Side-chain swaps in a minibinder against a bacterial SRPBCC protein

The target is a bacterial SRPBCC domain-containing protein. Its binding site combines helices and loops, with a hydrophobic patch of tryptophans and aliphatic residues alongside several polar and charged side chains. Every structure and binding outcome here comes from computation, with nothing measured.

Target sequence: MDKIIHLTVHLQCSPHRAYEMFSVNKLLESWLVPVAEVEPTPGGRYELFWEPHDRENNSTIGCRVTAAAPDQLLAFEWRSPKQYKHFANQADPLTHVAVCFIPDQGGTDVHLIHSGWRSSAEWEQARQWQEQAWSGALEELVKRINSG

Starting minibinder, 87 residues: KKITAEDVKEAIEKIVKSDDLEKGYEKVFKELEEKGYAEKDINFFLPPPMLDELKELKEEGYSNEEIVEKYLKSNSGFFRFFLKNLR

Backbone model:
């Protein structure tokens, strides 16, 4: 049985603005990560750095955009933080994130789907940690956009 | 109840001072739950694999204070990002 992370939030903004929050470096840096180096085209970089002075750890260094349909879908590879890197960042394929932007009642429903988690106990710990990290980050995004 | 950067630092200090890091972790985890912190938040900021890094630092001969400082420094961006904006 494949376990996935599937989180949904509603943003009081257009699908275009919601898409920019995941694809424009300065906007990513406002809610998700201190440093973003993203090129939002297939094969471009999707590199996020939580420790800018230690790029090898707690980062998505080396990750690529796998699909980009502006305002509709952005998908990219993912790398896990230092404590999980020994197995998660050695896996081929890496875990994978797809973000879907669906217009709804003047705003946008954002679906974040993170897949590729293996079934071992240590993989499950990594999945649970990552789900909480996404949940906290998406909560911040909602507060930033919806508070006006 | 929101876990703070001070809660996390104090928890790590107690764990590192323990003779058995795994037992120290279990004790600190229970203490935090009894104070009202959610298990998911404790796991997020004090993930069990943290113990592997603490053990490695201890095996390298660093003092307890050095272990805490090095661990917090190597994860400072995560802590600042997820705990910042509260000061």
């Amino acid at each position: 049985m494949d376990k996935i992370i599937h989180l949904t939030v509603h943003l009081q903004c257009s699908p275009h603005r919601a898409y920019e929050m995941f694809s424009v470096n300065k906007l990513l840096e406002s809610w998700l990560v201190p440093v973003a180096e993203v090129e939002p085209t297939p094969g471009g970089r999707y590199e996020l750095f939580w420790e800018p002075h230690d790029r090898e750890n707690n980062s998505t260094i080396g990750c690529r955009v796998t699909a980009a349909a502006p305002d509709q879908l952005l998908a990219f590879e993912w790398r896990s933080p230092k404590q999980y890197k020994h197995f998660a960042n050695q896996a081929d394929p890496l875990t994978h994130v797809a973000v879907c932007f669906i217009p709804d009642q003047g705003g946008t429903d954002v679906h974040l789907i993170h897949s590729g988690w293996r079934s071992s106990a240590e993989w499950e710990q990594a999945r649970q940690w990552q789900e909480q990290a996404w949940s906290g980050a998406l909560e911040e995004l909602v507060k930033r956009i919806n508070s006006g | 109840k929101k876990i703070t950067a001070e809660d996390v630092k104090e928890a790590i200090e107690k764990i590192v001072k323990s003779d058995d890091l795994e037992k120290g972790y279990e004790k600190v985890f229970k203490e935090l739950e009894e104070k009202g912190y959610a298990e998911k938040d404790i796991n997020f900021f004090l993930p069990p694999p943290m113990l592997d890094e603490l053990k490695e630092l201890k095996e390298e001969g660093y003092s307890n204070e050095e272990i805490v400082e090095k661990y917090l420094k190597s994860n400072s961006g995560f802590f600042r990002f997820f705990l910042k904006n509260l000061r």

In the starting design, binder helix 3 sets Phe44 against target Trp129, Gln132 and Ala133, while its Lys40 and Asp41 hydrogen-bond to that glutamine. Helix 4 brings Pro49 to target Gln83 and Tyr84, and Glu53 to target Lys82. Helix 5 supplies Phe78, Phe81 and Phe82 to the hydrophobic patch, plus hydrogen bonds to target Glu51 and Asn58. All swaps are in the binder, and each mutant is compared with its parent, the best design so far.

The first mutant, K40V+F44V+E53R, has greatly reduced predicted binding and cannot be placed reliably on the target. Valine probably cannot cover target Trp129 and Ala133 as Phe44 does, and Arg53 puts a positive charge where glutamate formed a salt bridge with target Lys82. Val40 also shortens a side chain lying against target Gln132. Any of these could contribute.

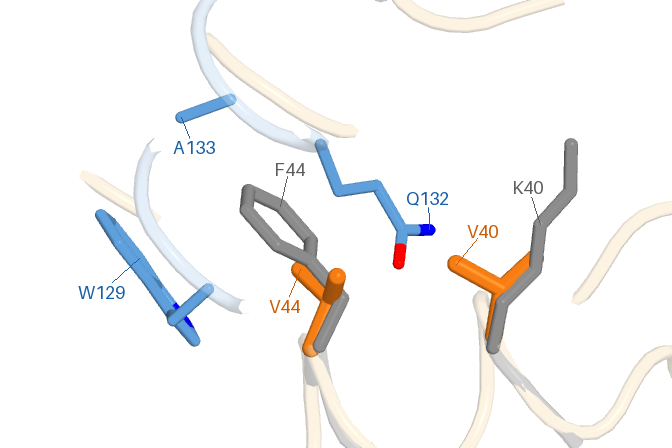
F44V and K40V overlaid on the parent's pose, with old side chains in gray, new ones in orange, and target Trp129, Gln132 and Ala133 in blue. Each close-up shows one of several predicted models, with close polar atoms joined by dashes; the text goes by what most predictions agree on, which may be fewer bonds.

With I3M+F78M+N85F, predicted binding is improved. Met78 keeps the phenylalanine's contacts with target Trp50, Asn58, Pro81 and Trp129, along with its backbone hydrogen bond to target Glu51. A flexible hydrophobic chain may fit there more comfortably than a rigid ring. Binder positions 3, in a loop, and 85, in helix 5, make no lasting target contact before or after, though neither can be ruled out. This becomes the parent.

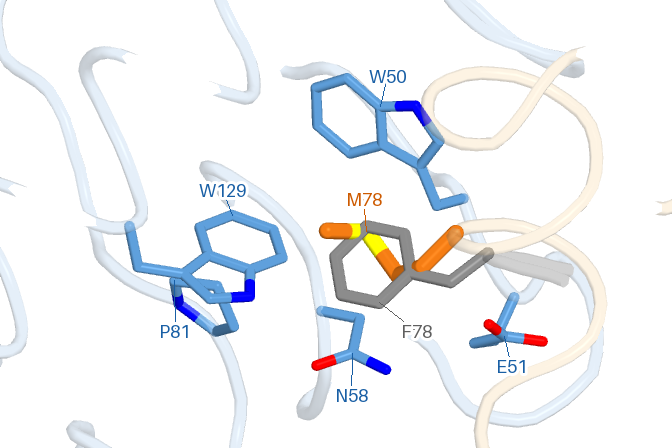
F78M among target Trp50, Glu51, Asn58, Pro81 and Trp129.

K40M+D41E+F81L reduces predicted binding. Met40 and Glu41 only graze target Gln132, giving up the earlier packing and hydrogen bond. Where Phe81 covered target Trp31 through Pro34, the smaller Leu81 just brushes target Trp31, Leu32 and Trp50. Binder Met78 also loses its backbone bond to target Glu51, so the loosening involves both helices 3 and 5.

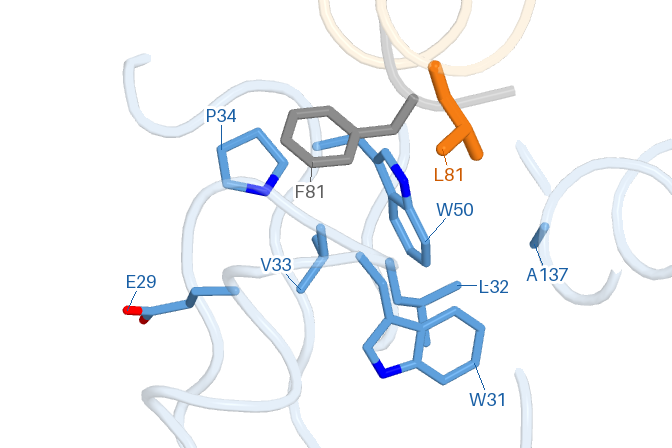
F81L near target Trp31, Leu32, Val33, Pro34 and Trp50.

F44Y alone sharply reduces predicted binding, leaving no dependable model of the complex. Phe44 rests on target Trp129, Gln132 and Ala133 and has a backbone hydrogen bond with the tryptophan. Tyrosine adds only a hydroxyl, which suggests that this spot lacks either the room or a polar partner for it.

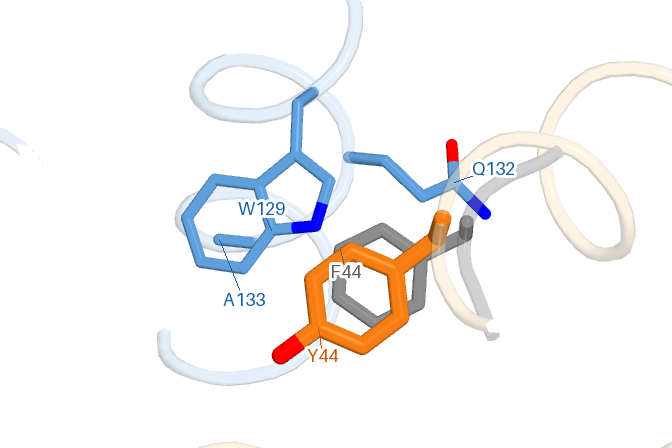
F44Y beside target Trp129, Gln132 and Ala133.

For P47S+E53F+K84E, predicted binding is much reduced, and the binder's placement becomes uncertain. Phe53 cannot keep the salt bridge to target Lys82. Ser47 may loosen a loop whose proline lightly touched target Gln83 and Tyr84, while Glu84 reverses a charge that had no regular target partner. Their effects cannot be separated.

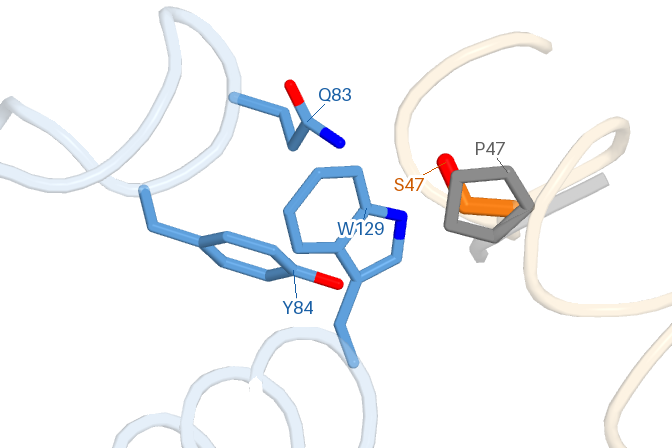
P47S near target Gln83, Tyr84 and Trp129.

N75D+F82Y+K84Y strongly reduces predicted binding, with no trustworthy pose to inspect. In the parent, Asn75 hydrogen-bonds to target Asn58, Phe82 lies against target Ala133, and Lys84 has no persistent contact. Plausible costs are a negative Asp75 near target Glu51 and a Tyr82 hydroxyl in nonpolar surroundings.

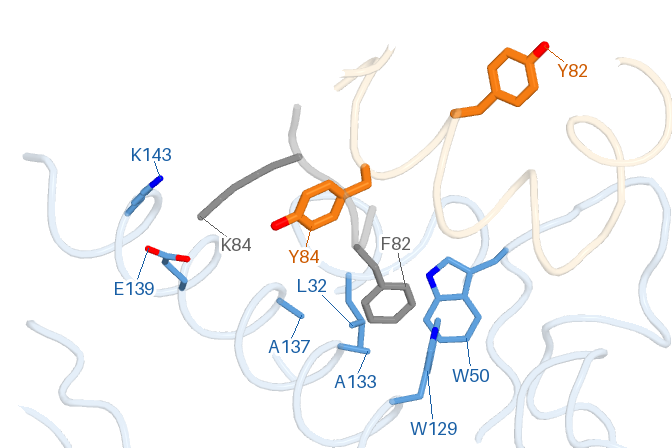
F82Y and K84Y overlaid on the parent's pose, with target residues including Trp50, Trp129, Ala133 and Ala137.

V8I improves predicted binding. This position is in helix 1, and neither residue makes sustained contact with the target. Elsewhere, binder Lys40 gains a backbone hydrogen bond to target Gln132, while binder Phe81 loses contact with target Trp31. The extra carbon may adjust the binder's internal packing, but the contacts do not settle the cause. Ile8 is carried forward.

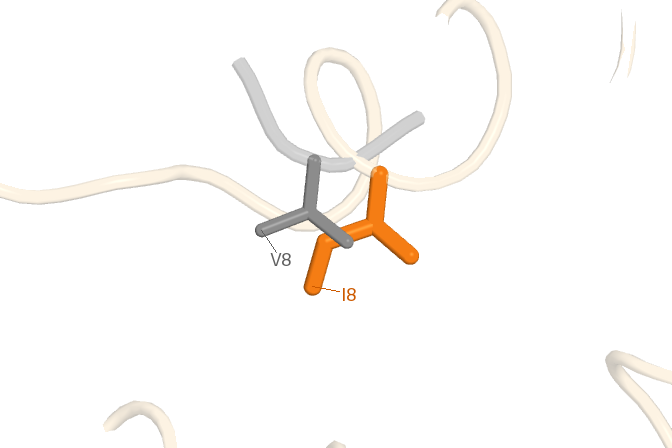
V8I in the binder, with no target residue close enough to draw.

Predicted binding is reduced by N75Q. Asn75, in helix 5, hydrogen-bonds to target Asn58, whereas the longer glutamine merely skims that residue and target Glu51. Binder Ser74 also loses its bond to target Lys82, and new bonds from binder Ser76 to target Glu51 apparently do not compensate. The amide seems better placed at asparagine's length.

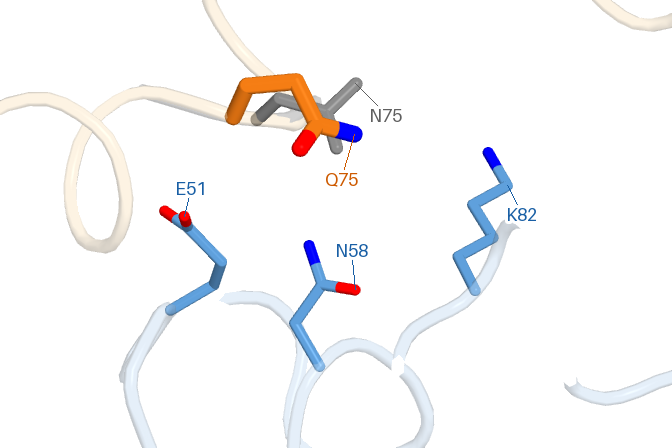
N75Q with target Glu51, Asn58 and Lys82.

F44I+P47S+F82K brings a large reduction in predicted binding, and no clear docking arrangement emerges. Both aromatic rings against target Ala133 are removed, one for a branched chain and one for a charge that would be costly to bury. The loop proline resting on target Gln83 goes too, so no single swap can be blamed.

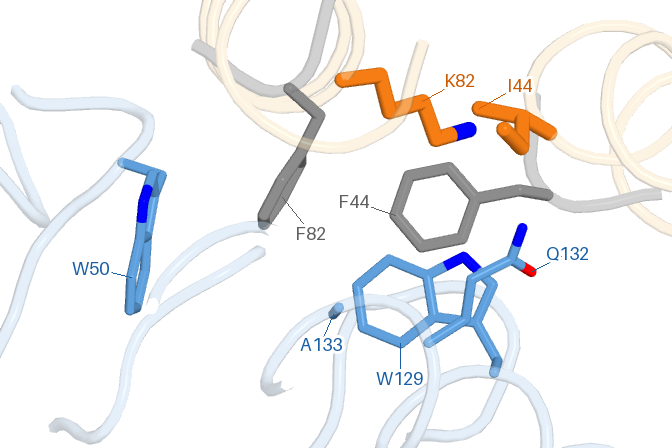
F44I and F82K near target Trp50, Trp129, Gln132 and Ala133.

In D41W+K73R+S74D, predicted binding is reduced. Trp41 trades the hydrogen bond to target Gln132 for packing against target Gln132 and Gly136, and neighbouring Lys40 loses its backbone bond. Asp74 turns a hydrogen bond with target Lys82 into a salt bridge, while Arg73, like the lysine, hardly reaches target Glu51. The added bulk and charge pairing may not repay the lost hydrogen bonds.

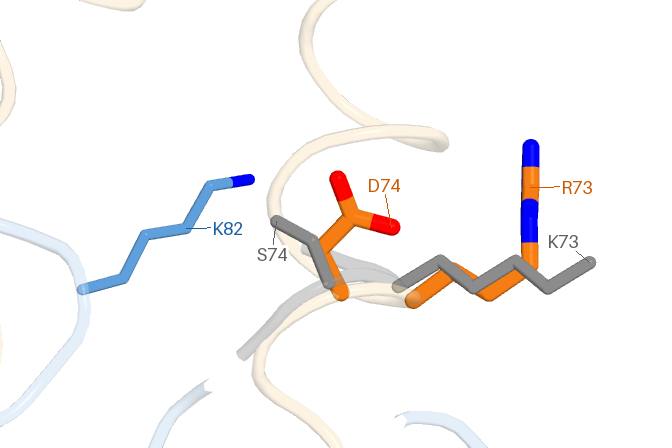
S74D and K73R shown with target Lys82.

The charge reversal K40E reduces predicted binding. The backbone hydrogen bond to target Gln132 survives, but the packing against that residue is lost, suggesting that lysine's long chain is useful here. Helix 5 changes too: binder Asn75 loses its bond to target Asn58, and binder Phe82 replaces Met78 against target Trp50.

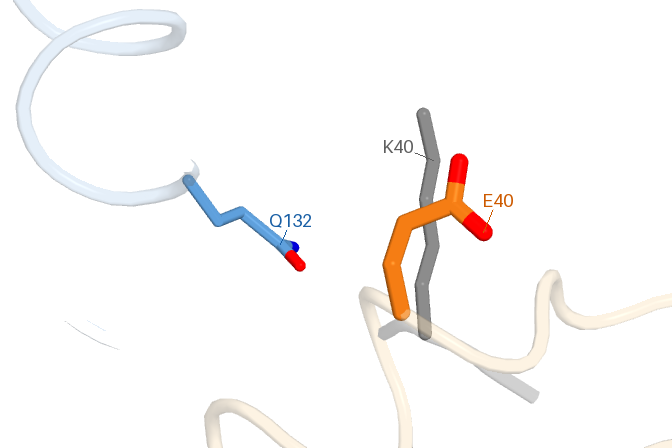
K40E beside target Gln132.

F85L leaves predicted binding reduced. In the current parent, Phe85 lies against target Ala137 and Glu140, and leucine reaches the same residues. The visible loss is the backbone bond from binder Lys40 to target Gln132. A broad ring may cover this target helix better, although the contacts alone do not show that.

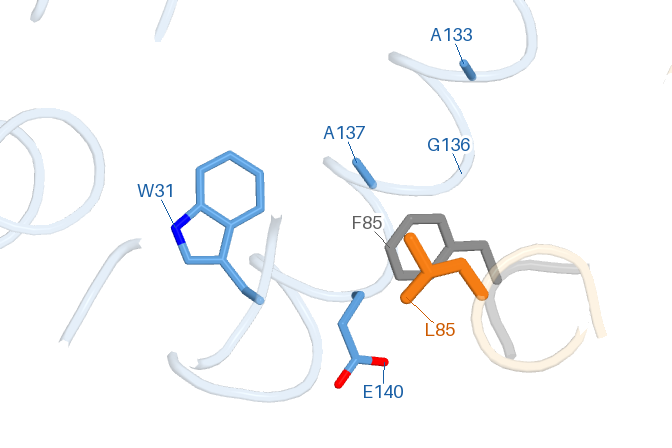
F85L near target Gly136, Ala137 and Glu140.

With F44L+F85G+L86V, predicted binding is heavily reduced. Leu44 retains the phenylalanine's contacts, but Gly85 gives up target Ala137 and Glu140, and Val86 loses a faint contact with target Gln132. Hydrogen bonds from binder Lys40 and Asn75 also disappear. Glycine may both remove packing and fray helix 5, though retained contacts do not prove Leu44 harmless.

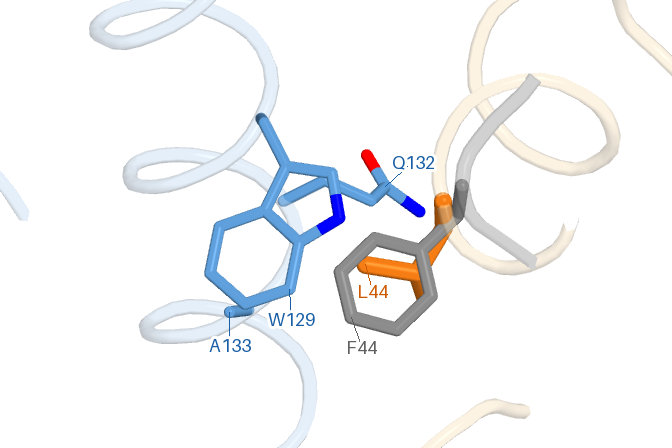
F44L with target Trp129, Gln132 and Ala133.

P47S+F82Y+L86F greatly reduces predicted binding. Ser47 sits more loosely against target Gln83 than proline did, Tyr82 still meets target Ala133, and Phe86 remains at the fringe of target Gln132. Such small contact changes do not explain so large a drop. Loop flexibility and a poorly accommodated hydroxyl are possibilities.

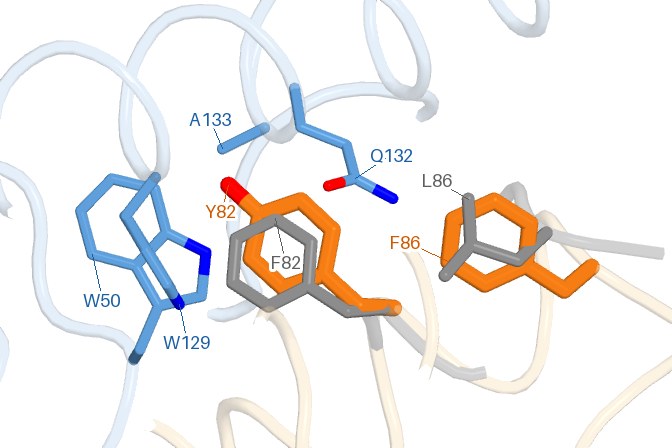
F82Y and L86F near target Trp50, Trp129, Gln132 and Ala133.

For F29V+N43E+R80E, predicted binding is improved. Position 29, in helix 2, stays out of the interface. Glu43 gains a glancing contact with target Trp129, Glu80 drops arginine's light touch on target Pro34, and binder Phe81 regains target Trp31. The gain may be indirect, through helix packing or surface charge, and cannot be assigned to one swap. All three join the parent.

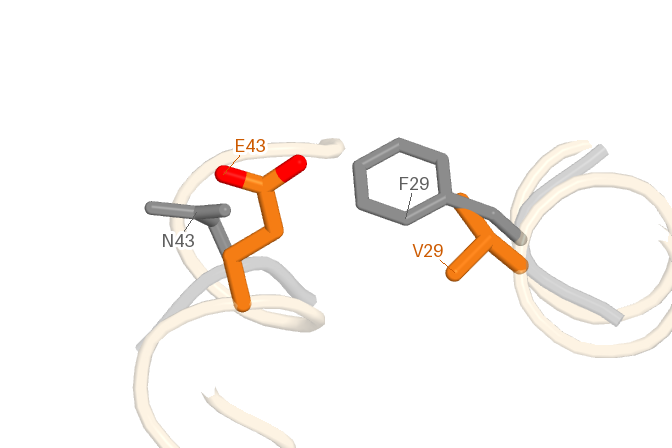
N43E and F29V in the binder, with no target residue near enough to draw.

Predicted binding is severely reduced for F44I+P49L+F81K, which finds no convincing position on the target. Lys81 puts a charge where a ring covered target Trp31, Leu32, Val33, Pro34 and Trp50, probably a poor match. The other swaps reshape the side chains facing target Trp129 and Tyr84 and may add to the loss.

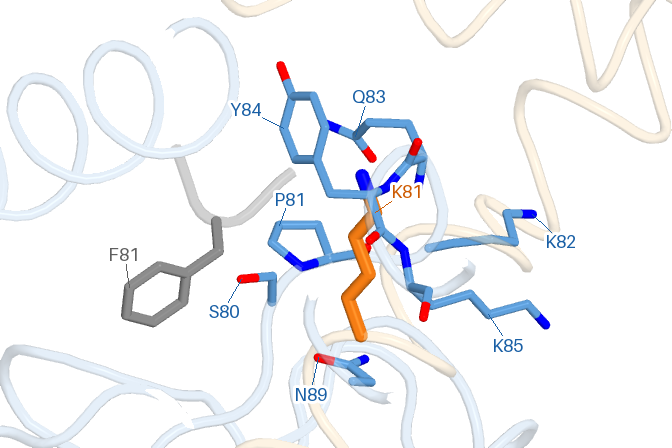
F81K overlaid on the parent's pose, with target residues including Pro81, Lys82, Gln83 and Tyr84.

K40L+G77K+F81V reduces predicted binding by a wide margin, and the complex is unresolved. Val81 is probably too small to span the patch around target Leu32. Lys77 adds a long side chain where glycine made a backbone bond with target Glu51, and Leu40 replaces the lysine lying along target Gln132.

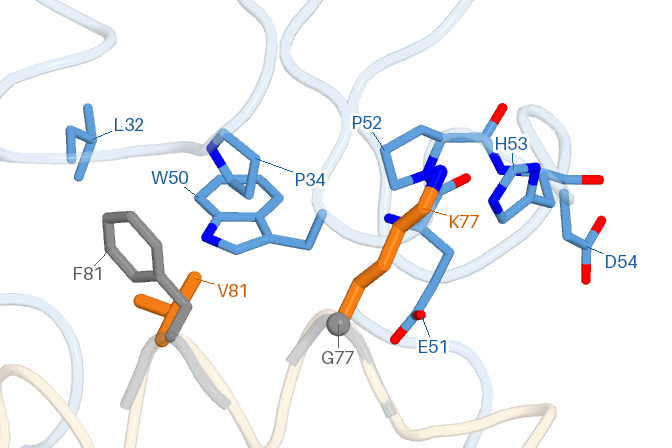
F81V and G77K overlaid on the parent's pose, near target Leu32, Pro34, Trp50 and Glu51.

K40L+E53R+K73Q shows much reduced predicted binding and no reliable bound arrangement. Arg53 would replace attraction to target Lys82 with repulsion, a likely cost. However, the swaps also remove Lys40 from beside target Gln132 and Lys73 from the edge of target Glu51, so the salt bridge is not tested alone.

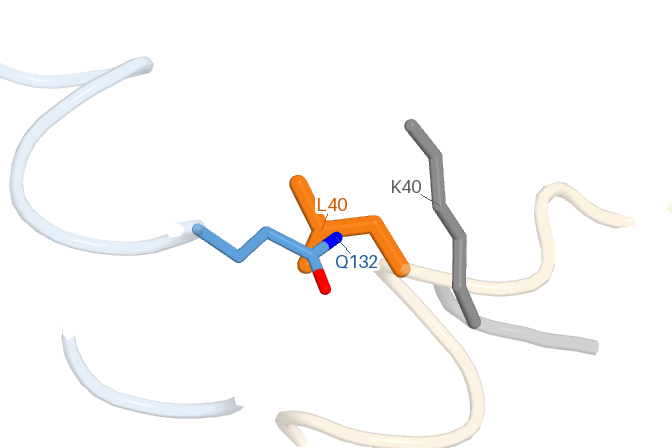
K40L overlaid on the parent's pose beside target Gln132.

With G77N, predicted binding is reduced. Asn77 keeps the backbone hydrogen bond to target Glu51 and adds a side-chain bond to it, so the contacts do not account for the result. Glycine may allow a closer approach to this target loop, or the new bond may not repay the cost of displacing water.

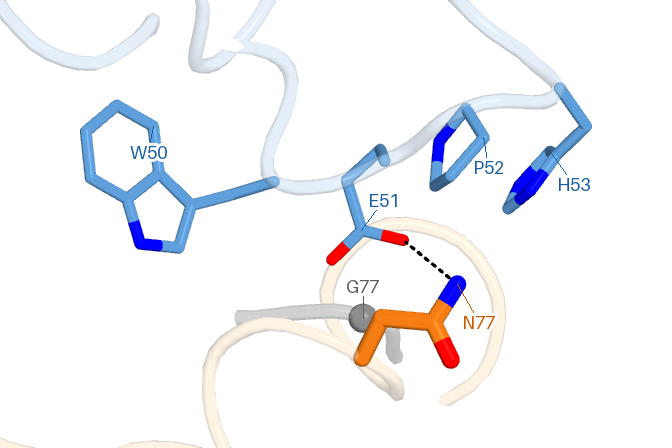
G77N beside target Trp50, Glu51, Pro52 and His53.

The best design overall is I3M+V8I+F29V+N43E+F78M+R80E+N85F. Its predicted binding is greatly improved over the start, and its interface is modelled with confidence.

Final sequence: KKMTAEDIKEAIEKIVKSDDLEKGYEKVVKELEEKGYAEKDIEFFLPPPMLDELKELKEEGYSNEEIVEKYLKSNSGMFEFFLKFLR

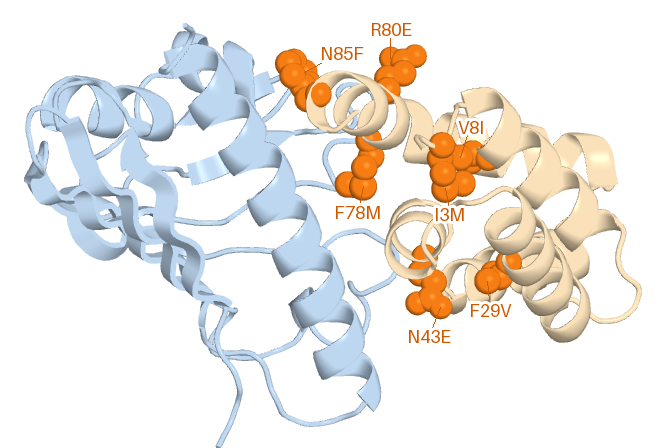
The whole final complex, with the target pale blue, the binder pale orange and side chains that differ from the start as orange spheres.

The predictions favor a hydrophobic centre on the binder: Phe44 against target Trp129 and Ala133, Met78 against target Trp50 and Pro81, Phe81 across target Trp31 through Pro34, and Phe82 on target Ala133. Binder Phe85 and Leu86 extend it to target Glu140 and Gly136. Single swaps support phenylalanine over tyrosine at 44 and over leucine at 85, while the other hydrophobic preferences rest on combined swaps.

Around that centre, they favor binder Lys40 and Asp41 at target Gln132, binder Glu53 and Ser74 at target Lys82, the short amide of Asn75 at target Asn58, Gly77 at target Glu51, and binder prolines 47 and 49 near target Gln83. They disfavor glutamate at 40, glutamine at 75 and asparagine at 77, as well as mutants that shrink the rings at 44, 81 or 82, add polar groups there, or remove the acid at 53. Positions outside the interface also deserve attention, as Ile8 shows, and an extra hydrogen bond does not guarantee improved predicted binding.